User: My target is a DUF6792 domain-containing protein from Priestia, possibly just one domain of it. Where does my nanobody sit on it?

Target: MQNKSLLSDSLRNKLTQLEYKGLKGKEAKITKLFKEEMGEKPPKFEIYTSEEIGVGQASGFDGAAIHFYDKERKINQVYYIFRGTEPKKDFGDVVYDALGIGVGKQNTQIDDAQEMYDVVETNINRQVKGSSLKVERYGDGHSLGGNLISTLALLKKILLT

Starting nanobody: QVQLVETGGGLVQPGGSLKLSCAASGSTSSINIMGWYRQAPGKQRELVATMFGRRPIISEDSVKGRFTISRDNAKNTVYLQMNSLKPEDTAVYYCNAIILSSGLREYWGQGTQVTVSS

In silico complex, binder last:
């Protein structure tokens, strides 16, 4: 019975709008919004941001994940909230060294989204190791972020709404 | 490649303190997660603390309030400050790092012994 989201559509929309200004350090605000919308305290949760791990600066990608984990309430849900903007420079271009030899490519926004997802998933799985609750995953986007969420879902074969 | 070196282990009396260091060297430009595990004799290795980018997370409830993880931004080094040590904290402590490049790469240090005994 883990296929019902903890967060209402209204609350998800409010959190997506809050991500426009960044979710780092917004635990009290999220708690307040949850209480106002749901009438109760949220489960324990952690916020992970792309800024904290240095992902997205060049591409214009910005992302957050909110992980709710409560064994007694049988909750193990992560909400990815992505925002993409117009690139500030060409991304995905080949990077050349001083000899003119290609040494790599600059990340695209979808490359950064995948990196964010992989790092957060690795961290979450380590934090909940030994739990019988499967992680349920949800995704929302602001601006170009909706396209990033949809593309990530296809690439990783995950359900996001 | 990345190499992780732990220092700071040793013998300490109950109630004492130790500070472990884990220095990362090599191709370290993209270390995303660093952390500390410990393994007591006859027990499974357990996650103690994580540095998610620059944000500390204490993973083991029994050390919350006594252990702190921190990072030196200039030196790819993480620290585990261990206060109010108890005999049950006796273990080999391992540093761990995860680097995202063209896939996740996980690295482990050799471990440092912490012994809490009177």
């Amino acid at each position: 019975m883990q296929n019902k989201s903890l967060l209402s559509d209204s609350l998800r929309n409010k959190l997506t709008q809050l991500e426009y200004k960044g979710l780092k350090g917004k635990e009290a605000k999220i708690t307040k919004l949850f209480k106002e919308e749901m009438g109760e305290k949220p489960p324990k949760f952690e916020i992970y941001t792309s800024e904290e791990i240095g992902v997205g600066q060049a591409s214009g990608f910005d992302g957050a994940a909110i992980h709710f984990y409560d064994k007694e309430r049988k909750i193990n849900q992560v909400y990815y909230i992505f925002r993409g903007t117009e690139p500030k420079k060409d991304f995905g271009d080949v990077v050349y060294d001083a000899l003119g030899i290609g040494v790599g490519k600059q990340n695209t926004q979808i490359d950064d989204a995948q990196e964010m997802y992989d790092v957060v998933e690795t961290n979450i799985n380590r934090q909940v190791k030994g739990s019988s609750l499967k992680v349920e995953r949800y995704g929302d986007g602001h601006s170009l972020g909706g396209n990033l969420i949809s593309t990530l879902a296809l690439l990783k074969k995950i359900l996001l709404t | 490649q990345v190499q992780l070196v732990e220092t700071g282990g040793g013998l300490v009396q109950p109630g004492g303190s130790l500070k472990l260091s884990c220095a990362a060297s090599g191709s370290t430009s993209s270390i995303n997660i660093m952390g500390w595990y410990r393994q007591a004799p006859g027990k499974q290795r357990e996650l103690v603390a994580t540095m998610f980018g620059r944000r500390p997370i204490i993973s083991e409830d029994s050390v919350k309030g006594r252990f702190t993880i921190s990072r030196d931004n200039a030196k790819n080094t993480v620290y585990l400050q261990m206060n109010s040590l108890k005999p049950e904290d006796t273990a080999v402590y391992y540093c761990n790092a995860i680097i995202l490049s063209s896939g996740l790469r996980e690295y482990w240090g050799q471990g440092t012994q912490v012994t809490v005994s009177s």

Model: The site is largely helical. The target offers a hydrophobic patch (Tyr48, Ile53, Val119), acidic Glu46 and Glu52, and a polar stretch of Asn123, Arg126 and Gln127. All structures and binding effects here are computed, not measured. Numbering is sequential along each chain, with no antibody scheme.

User: What does Gly53Leu + Leu104Ile do?

Model: This candidate comes out far behind the start in the prediction. Binder Gly53, in CDR2, grazes target Glu52 and Ile53, while Leu104, in CDR3, rests against target Thr122. The variant has no reliable pose, and neither swap can be blamed separately.

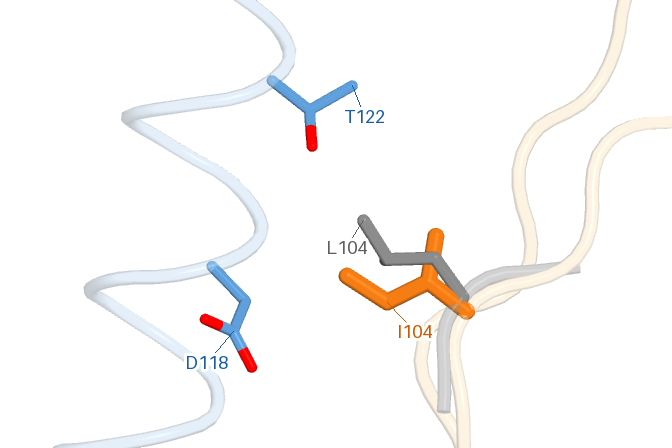
Leu104Ile overlaid on the earlier pose near target Asp118 and Thr122, with the old side chain gray, the new one orange and target residues blue. The close-ups each come from a single predicted structure, whose polar contacts are dashed; the text follows the consensus of the predictions, so the two can differ.

User: And Thr50Gln + Arg55Lys, both in CDR2?

Model: The pair is predicted to boost binding and becomes the incumbent, the design that further swaps build on. Binder position 50 moves its hydrogen bond from target Gln127 to Asn123. Lys55 keeps the salt bridge to target Glu46 and the packing against Tyr48 and Glu52, but loses the Glu52 salt bridge. Glutamine's longer reach may help, though the two effects are not separated.

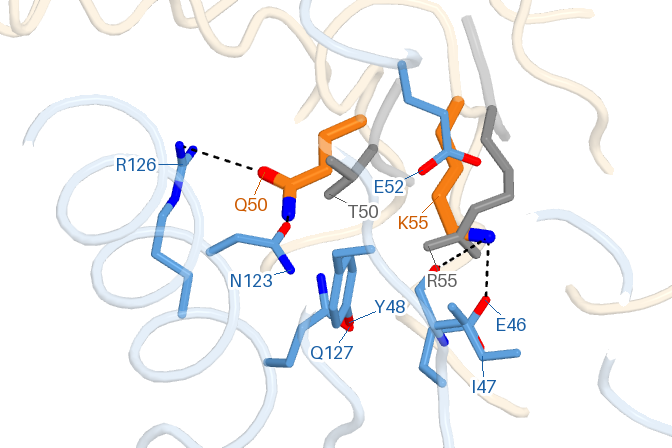
Thr50Gln + Arg55Lys with target Glu46, Glu52, Asn123 and Gln127.

User: How about Gly53Arg?

Model: It is predicted to diminish binding sharply. Glycine's faint contact with target Glu52 and Ile53 gives way to no dependable pose. Even with an acidic neighbor available, there may be too little room for arginine, or the loop may need glycine's flexibility.

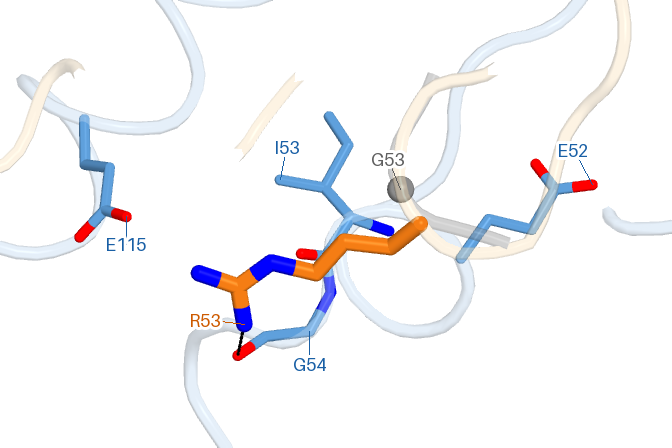
Gly53Arg with target Glu52, Ile53 and Glu115.

User: What about Asn32Gly, in CDR1?

Model: It comes out ahead in the prediction and is the new incumbent. Asparagine lies against target Val119, which glycine hardly reaches. Elsewhere, binder Ile98 gains contact with target Thr122, and binder Leu104 with target Asp118 and Val119, although Lys55 loses its hydrogen bond to the target's Ile47 backbone. Removing the side chain may let CDR3 settle against the helix.

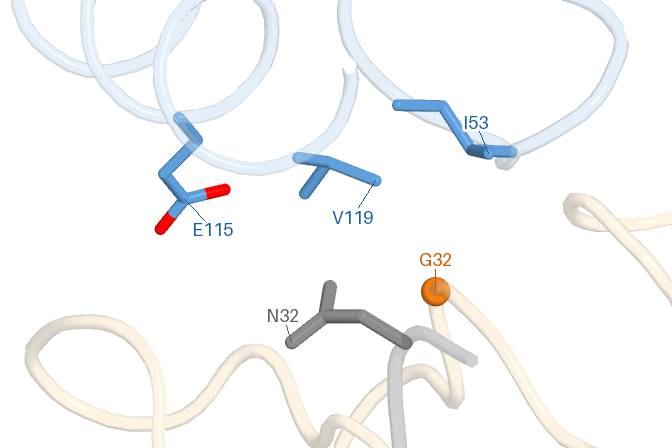
Asn32Gly with target Ile53, Glu115 and Val119.

User: Ile33Phe + Ser59Gln?

Model: The prediction puts this far behind. In the incumbent, CDR1's Ile33 nestles against target Val119, Thr122 and Asn123, and CDR2's Ser59 hydrogen-bonds to target Gln127. Both replacements are larger and might crowd the helix, but there is no trustworthy pose to check.

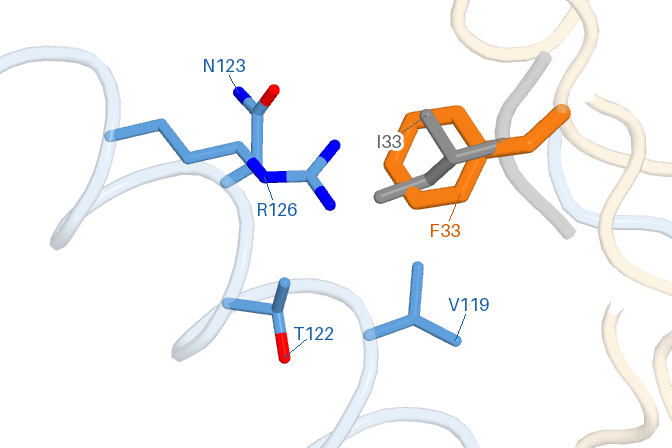
Ile33Phe with target Val119, Thr122 and Asn123.

User: What happens with Phe52Ser + Leu100Phe?

Model: Predicted binding diminishes greatly, and the pose becomes uncertain. Binder Phe52, in CDR2, sits among target Tyr48, Glu52, Ile53, Val119, Val120 and Asn123, while CDR3's Leu100 also meets Val119. Small, polar serine probably leaves that mostly hydrophobic patch uncovered, though Leu100Phe may contribute.

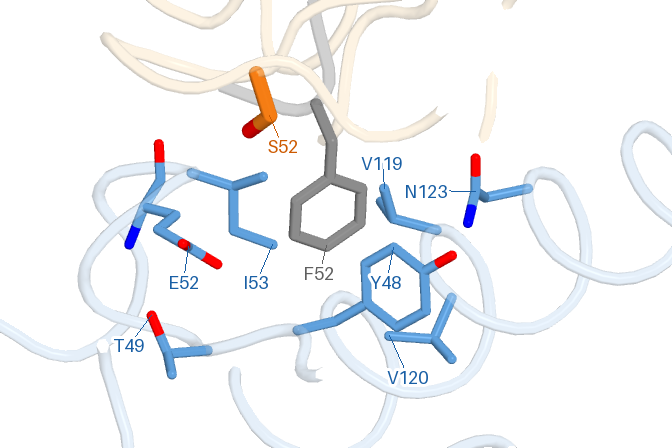
Phe52Ser overlaid on the earlier pose, with target Tyr48, Ile53, Val119 and Val120.

User: And Asn96Phe + Glu106Asp, in CDR3?

Model: This candidate falls far behind in the prediction. Asp106 preserves glutamate's salt bridge to target Arg126, but Phe96 only lies against that arginine, where asparagine makes a hydrogen bond. Binder Gln50 also loses a hydrogen bond it makes to Arg126 in the incumbent. Depriving the charged group of polar partners is a plausible cost.

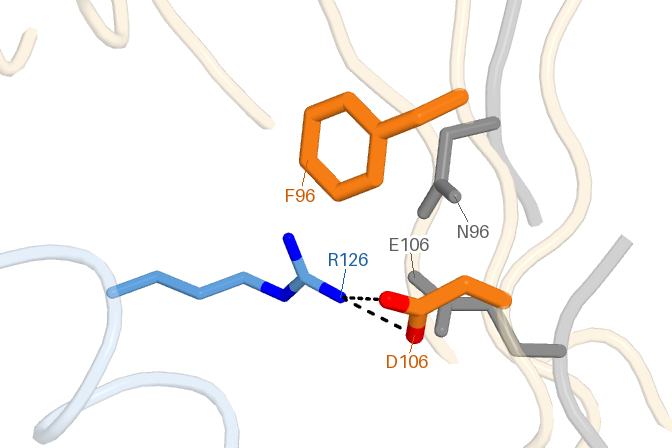
Asn96Phe + Glu106Asp with target Arg126.

User: Phe52Arg + Ile57Trp?

Model: Together they are predicted to diminish binding severely, with no convincing pose. Arginine brings a charge to the hydrophobic patch that binder Phe52 covers. Tryptophan adds bulk where CDR2's Ile57 just brushes target Tyr48, Asn123 and Gln127. Either could be responsible.

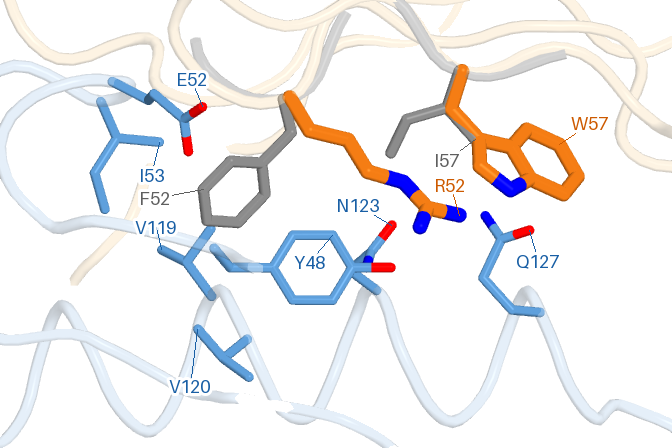
Phe52Arg + Ile57Trp overlaid on the earlier pose, with target Tyr48, Ile53, Val119 and Gln127.

User: How does Gln50Leu + Leu100Tyr fare?

Model: It lands far behind in the prediction. Leucine cannot make binder Gln50's hydrogen bonds to target Asn123 and Arg126, and scarcely contacts either. Tyrosine shifts position 100 from target Val119 to Glu115 and Asp118. Lost polar bonds and thinner coverage of Val119 may both matter.

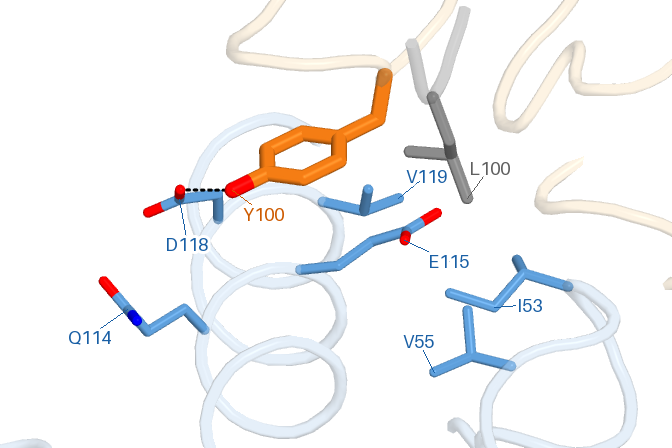
Leu100Tyr with target Glu115, Asp118 and Val119.

User: What about Ile57Leu?

Model: It comes out about level in the prediction, so the incumbent stays. Leucine leans on target Glu46 and Tyr48, whereas isoleucine makes only glancing contacts. The added packing brings no evident benefit.

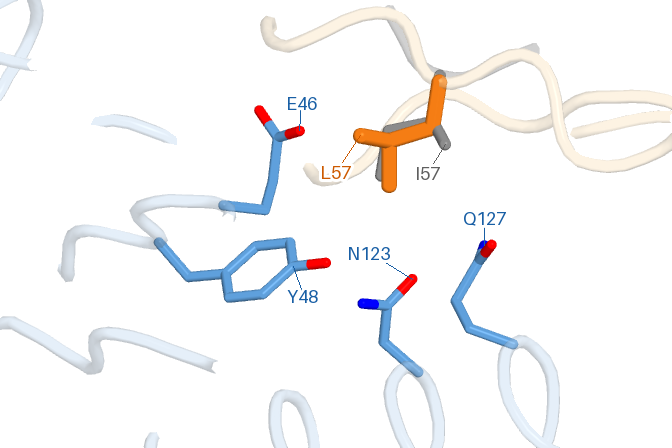
Ile57Leu with target Glu46 and Tyr48.

User: Asn96Lys + Glu106Trp?

Model: These swaps are predicted to diminish binding heavily, leaving no reliable pose. They remove binder Asn96's hydrogen bond and Glu106's salt bridge to target Arg126. Lysine also adds a positive charge that would probably repel the arginine.

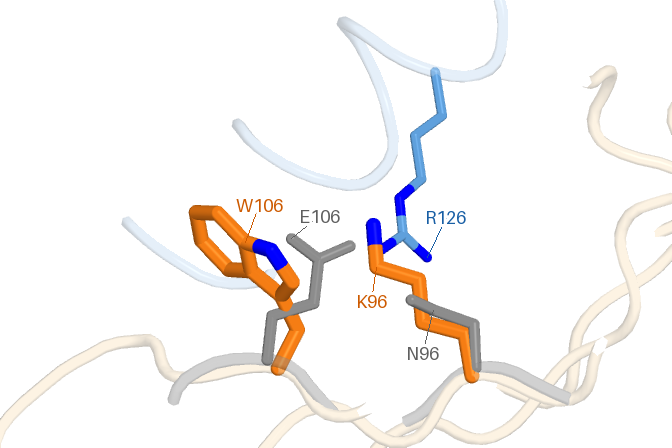
Asn96Lys + Glu106Trp overlaid on the earlier pose, with target Arg126.

User: And Asn96Tyr by itself?

Model: In the prediction it comes out far behind. The ring rests against target Arg126 in place of asparagine's hydrogen bond. Binder Gln50 loses its bond to that arginine too, and framework Tyr37 loses its packing there. This single swap suggests that bulk at position 96 disrupts a whole polar network.

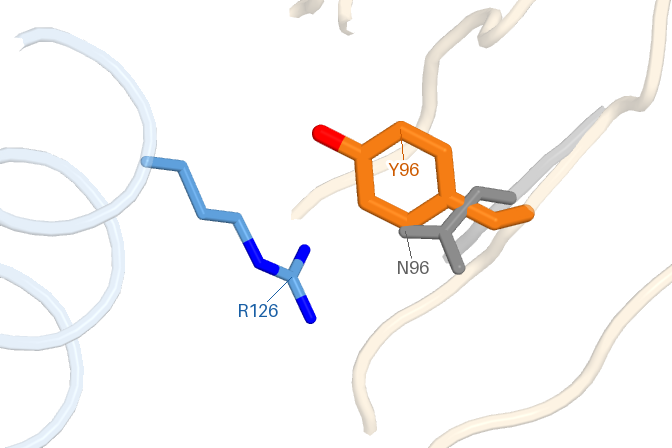
Asn96Tyr with target Arg126.

User: What does Gly53Tyr + Asn96Phe give?

Model: Predicted binding is much diminished, and no credible pose emerges. One ring replaces the glycine beside target Glu52 and Ile53, and the other removes a hydrogen bond to target Arg126. That fits the single swaps at both positions.

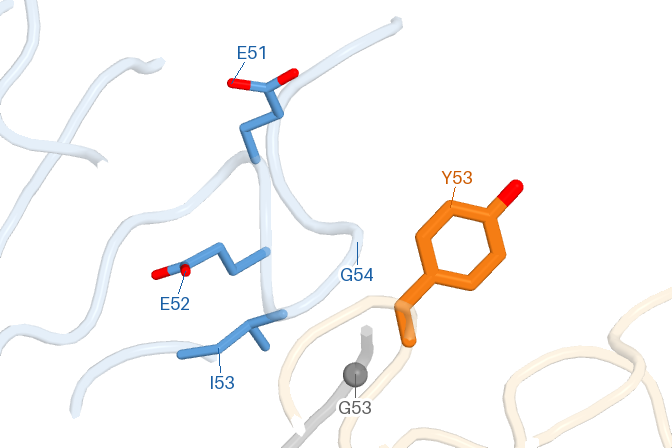
Gly53Tyr with target Glu51, Glu52 and Ile53.

User: Ile33Leu + Arg54Thr?

Model: This candidate is predicted to boost binding and takes over as the incumbent. Leu33 retains isoleucine's contacts with target Val119, Thr122 and Asn123. In CDR2, Thr54 keeps the backbone-to-backbone hydrogen bond with target Glu52, while shedding arginine's salt bridge to target Glu51 and its closeness to target Lys24. Relief of that like-charge repulsion may help, as may leucine's shape.

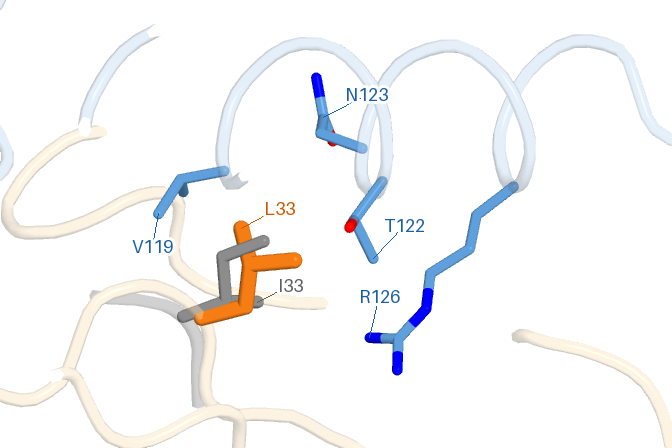
Ile33Leu with target Val119, Thr122 and Asn123.

User: How about Leu33Phe + Phe52Ile?

Model: The prediction leaves it far behind. Binder Phe33 touches the same residues as leucine, but Ile52 retains only target Asn123 from phenylalanine's broad footprint. That points toward position 52, without isolating it.

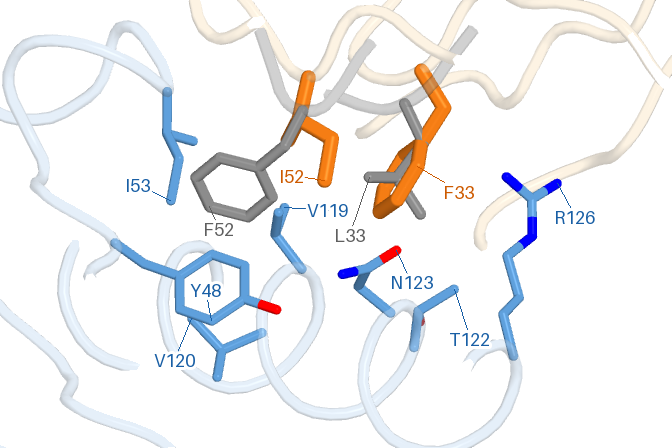
Leu33Phe + Phe52Ile with target Tyr48, Val119, Thr122 and Asn123.

User: And Gly32Phe + Phe52Leu?

Model: It comes out behind in the prediction. Unlike glycine, binder Phe32 presses against target Ile53, Val55 and Val119. Leu52 holds target Tyr48, Ile53 and Val119 but loses Glu52, Val120 and Asn123. Binder Leu33 and Leu100 both lose Val119, so the new ring may be displacing existing contacts.

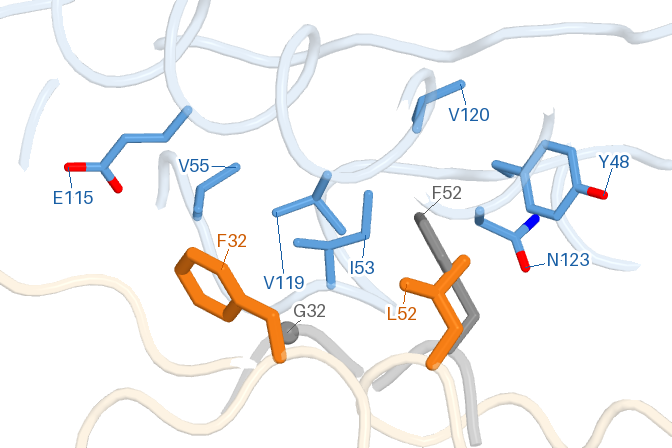
Gly32Phe + Phe52Leu with target Tyr48, Ile53, Val55 and Val119.

User: Leu33Val + Lys55Val?

Model: The pair is predicted to diminish binding steeply, with no dependable pose. Valine has less reach than binder Leu33 toward target Val119, Thr122 and Asn123, and cannot reproduce Lys55's salt bridge to target Glu46. Either loss could count.

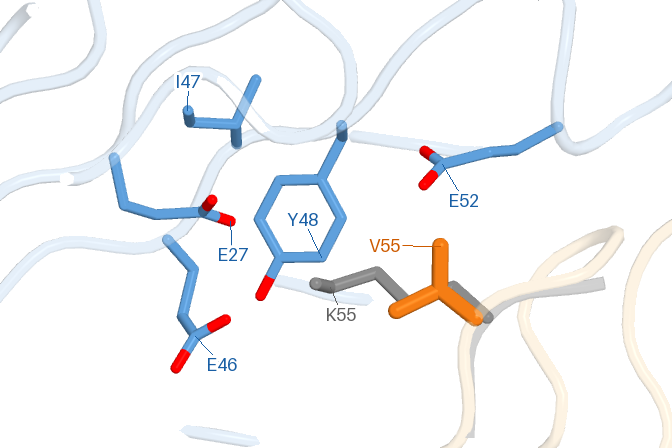
Lys55Val overlaid on the earlier pose, with target Glu46, Tyr48 and Glu52.

User: Which design is best overall?

Model: The incumbent carrying Asn32Gly + Ile33Leu + Thr50Gln + Arg54Thr + Arg55Lys. It comes out far ahead of the start in the prediction, with a confidently modelled interface.

Final nanobody: QVQLVETGGGLVQPGGSLKLSCAASGSTSSIGLMGWYRQAPGKQRELVAQMFGTKPIISEDSVKGRFTISRDNAKNTVYLQMNSLKPEDTAVYYCNAIILSSGLREYWGQGTQVTVSS

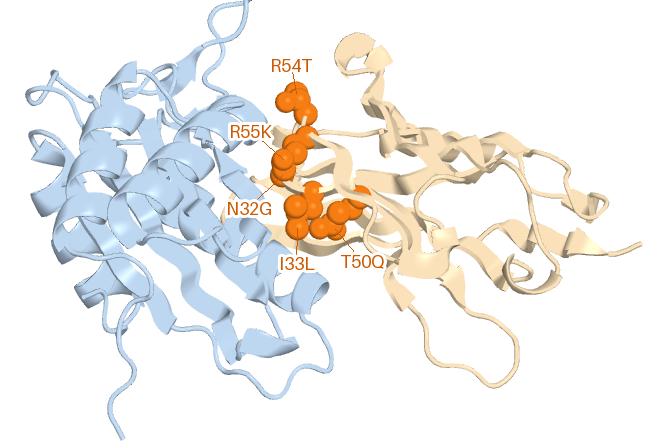
The final complex, with the target pale blue, the binder pale orange and side chains that differ from the start as orange spheres.

User: What does this target want from a binder?

Model: The predictions favor phenylalanine at binder position 52, covering target Tyr48, Ile53, Val119 and Val120. Aliphatic side chains at binder positions 33, 98, 100 and 104 line the helix around target Val119 and Thr122.

Around target Arg126, they favor polar partners: hydrogen bonds from binder Tyr37, Gln50 and Asn96, and a salt bridge from Glu106. In the best model, binder Lys55 also pairs with target Glu46, binder Ser59 with target Gln127, and binder Thr54's backbone with that of target Glu52.

Glycine is favored at binder positions 32 and 53, while 57 accepts isoleucine or leucine. The clearest things to avoid are large side chains at 53 and 96. Replacing Phe52, or making 50 or 55 hydrophobic, also looks unfavorable for predicted binding, though that evidence comes only from paired swaps.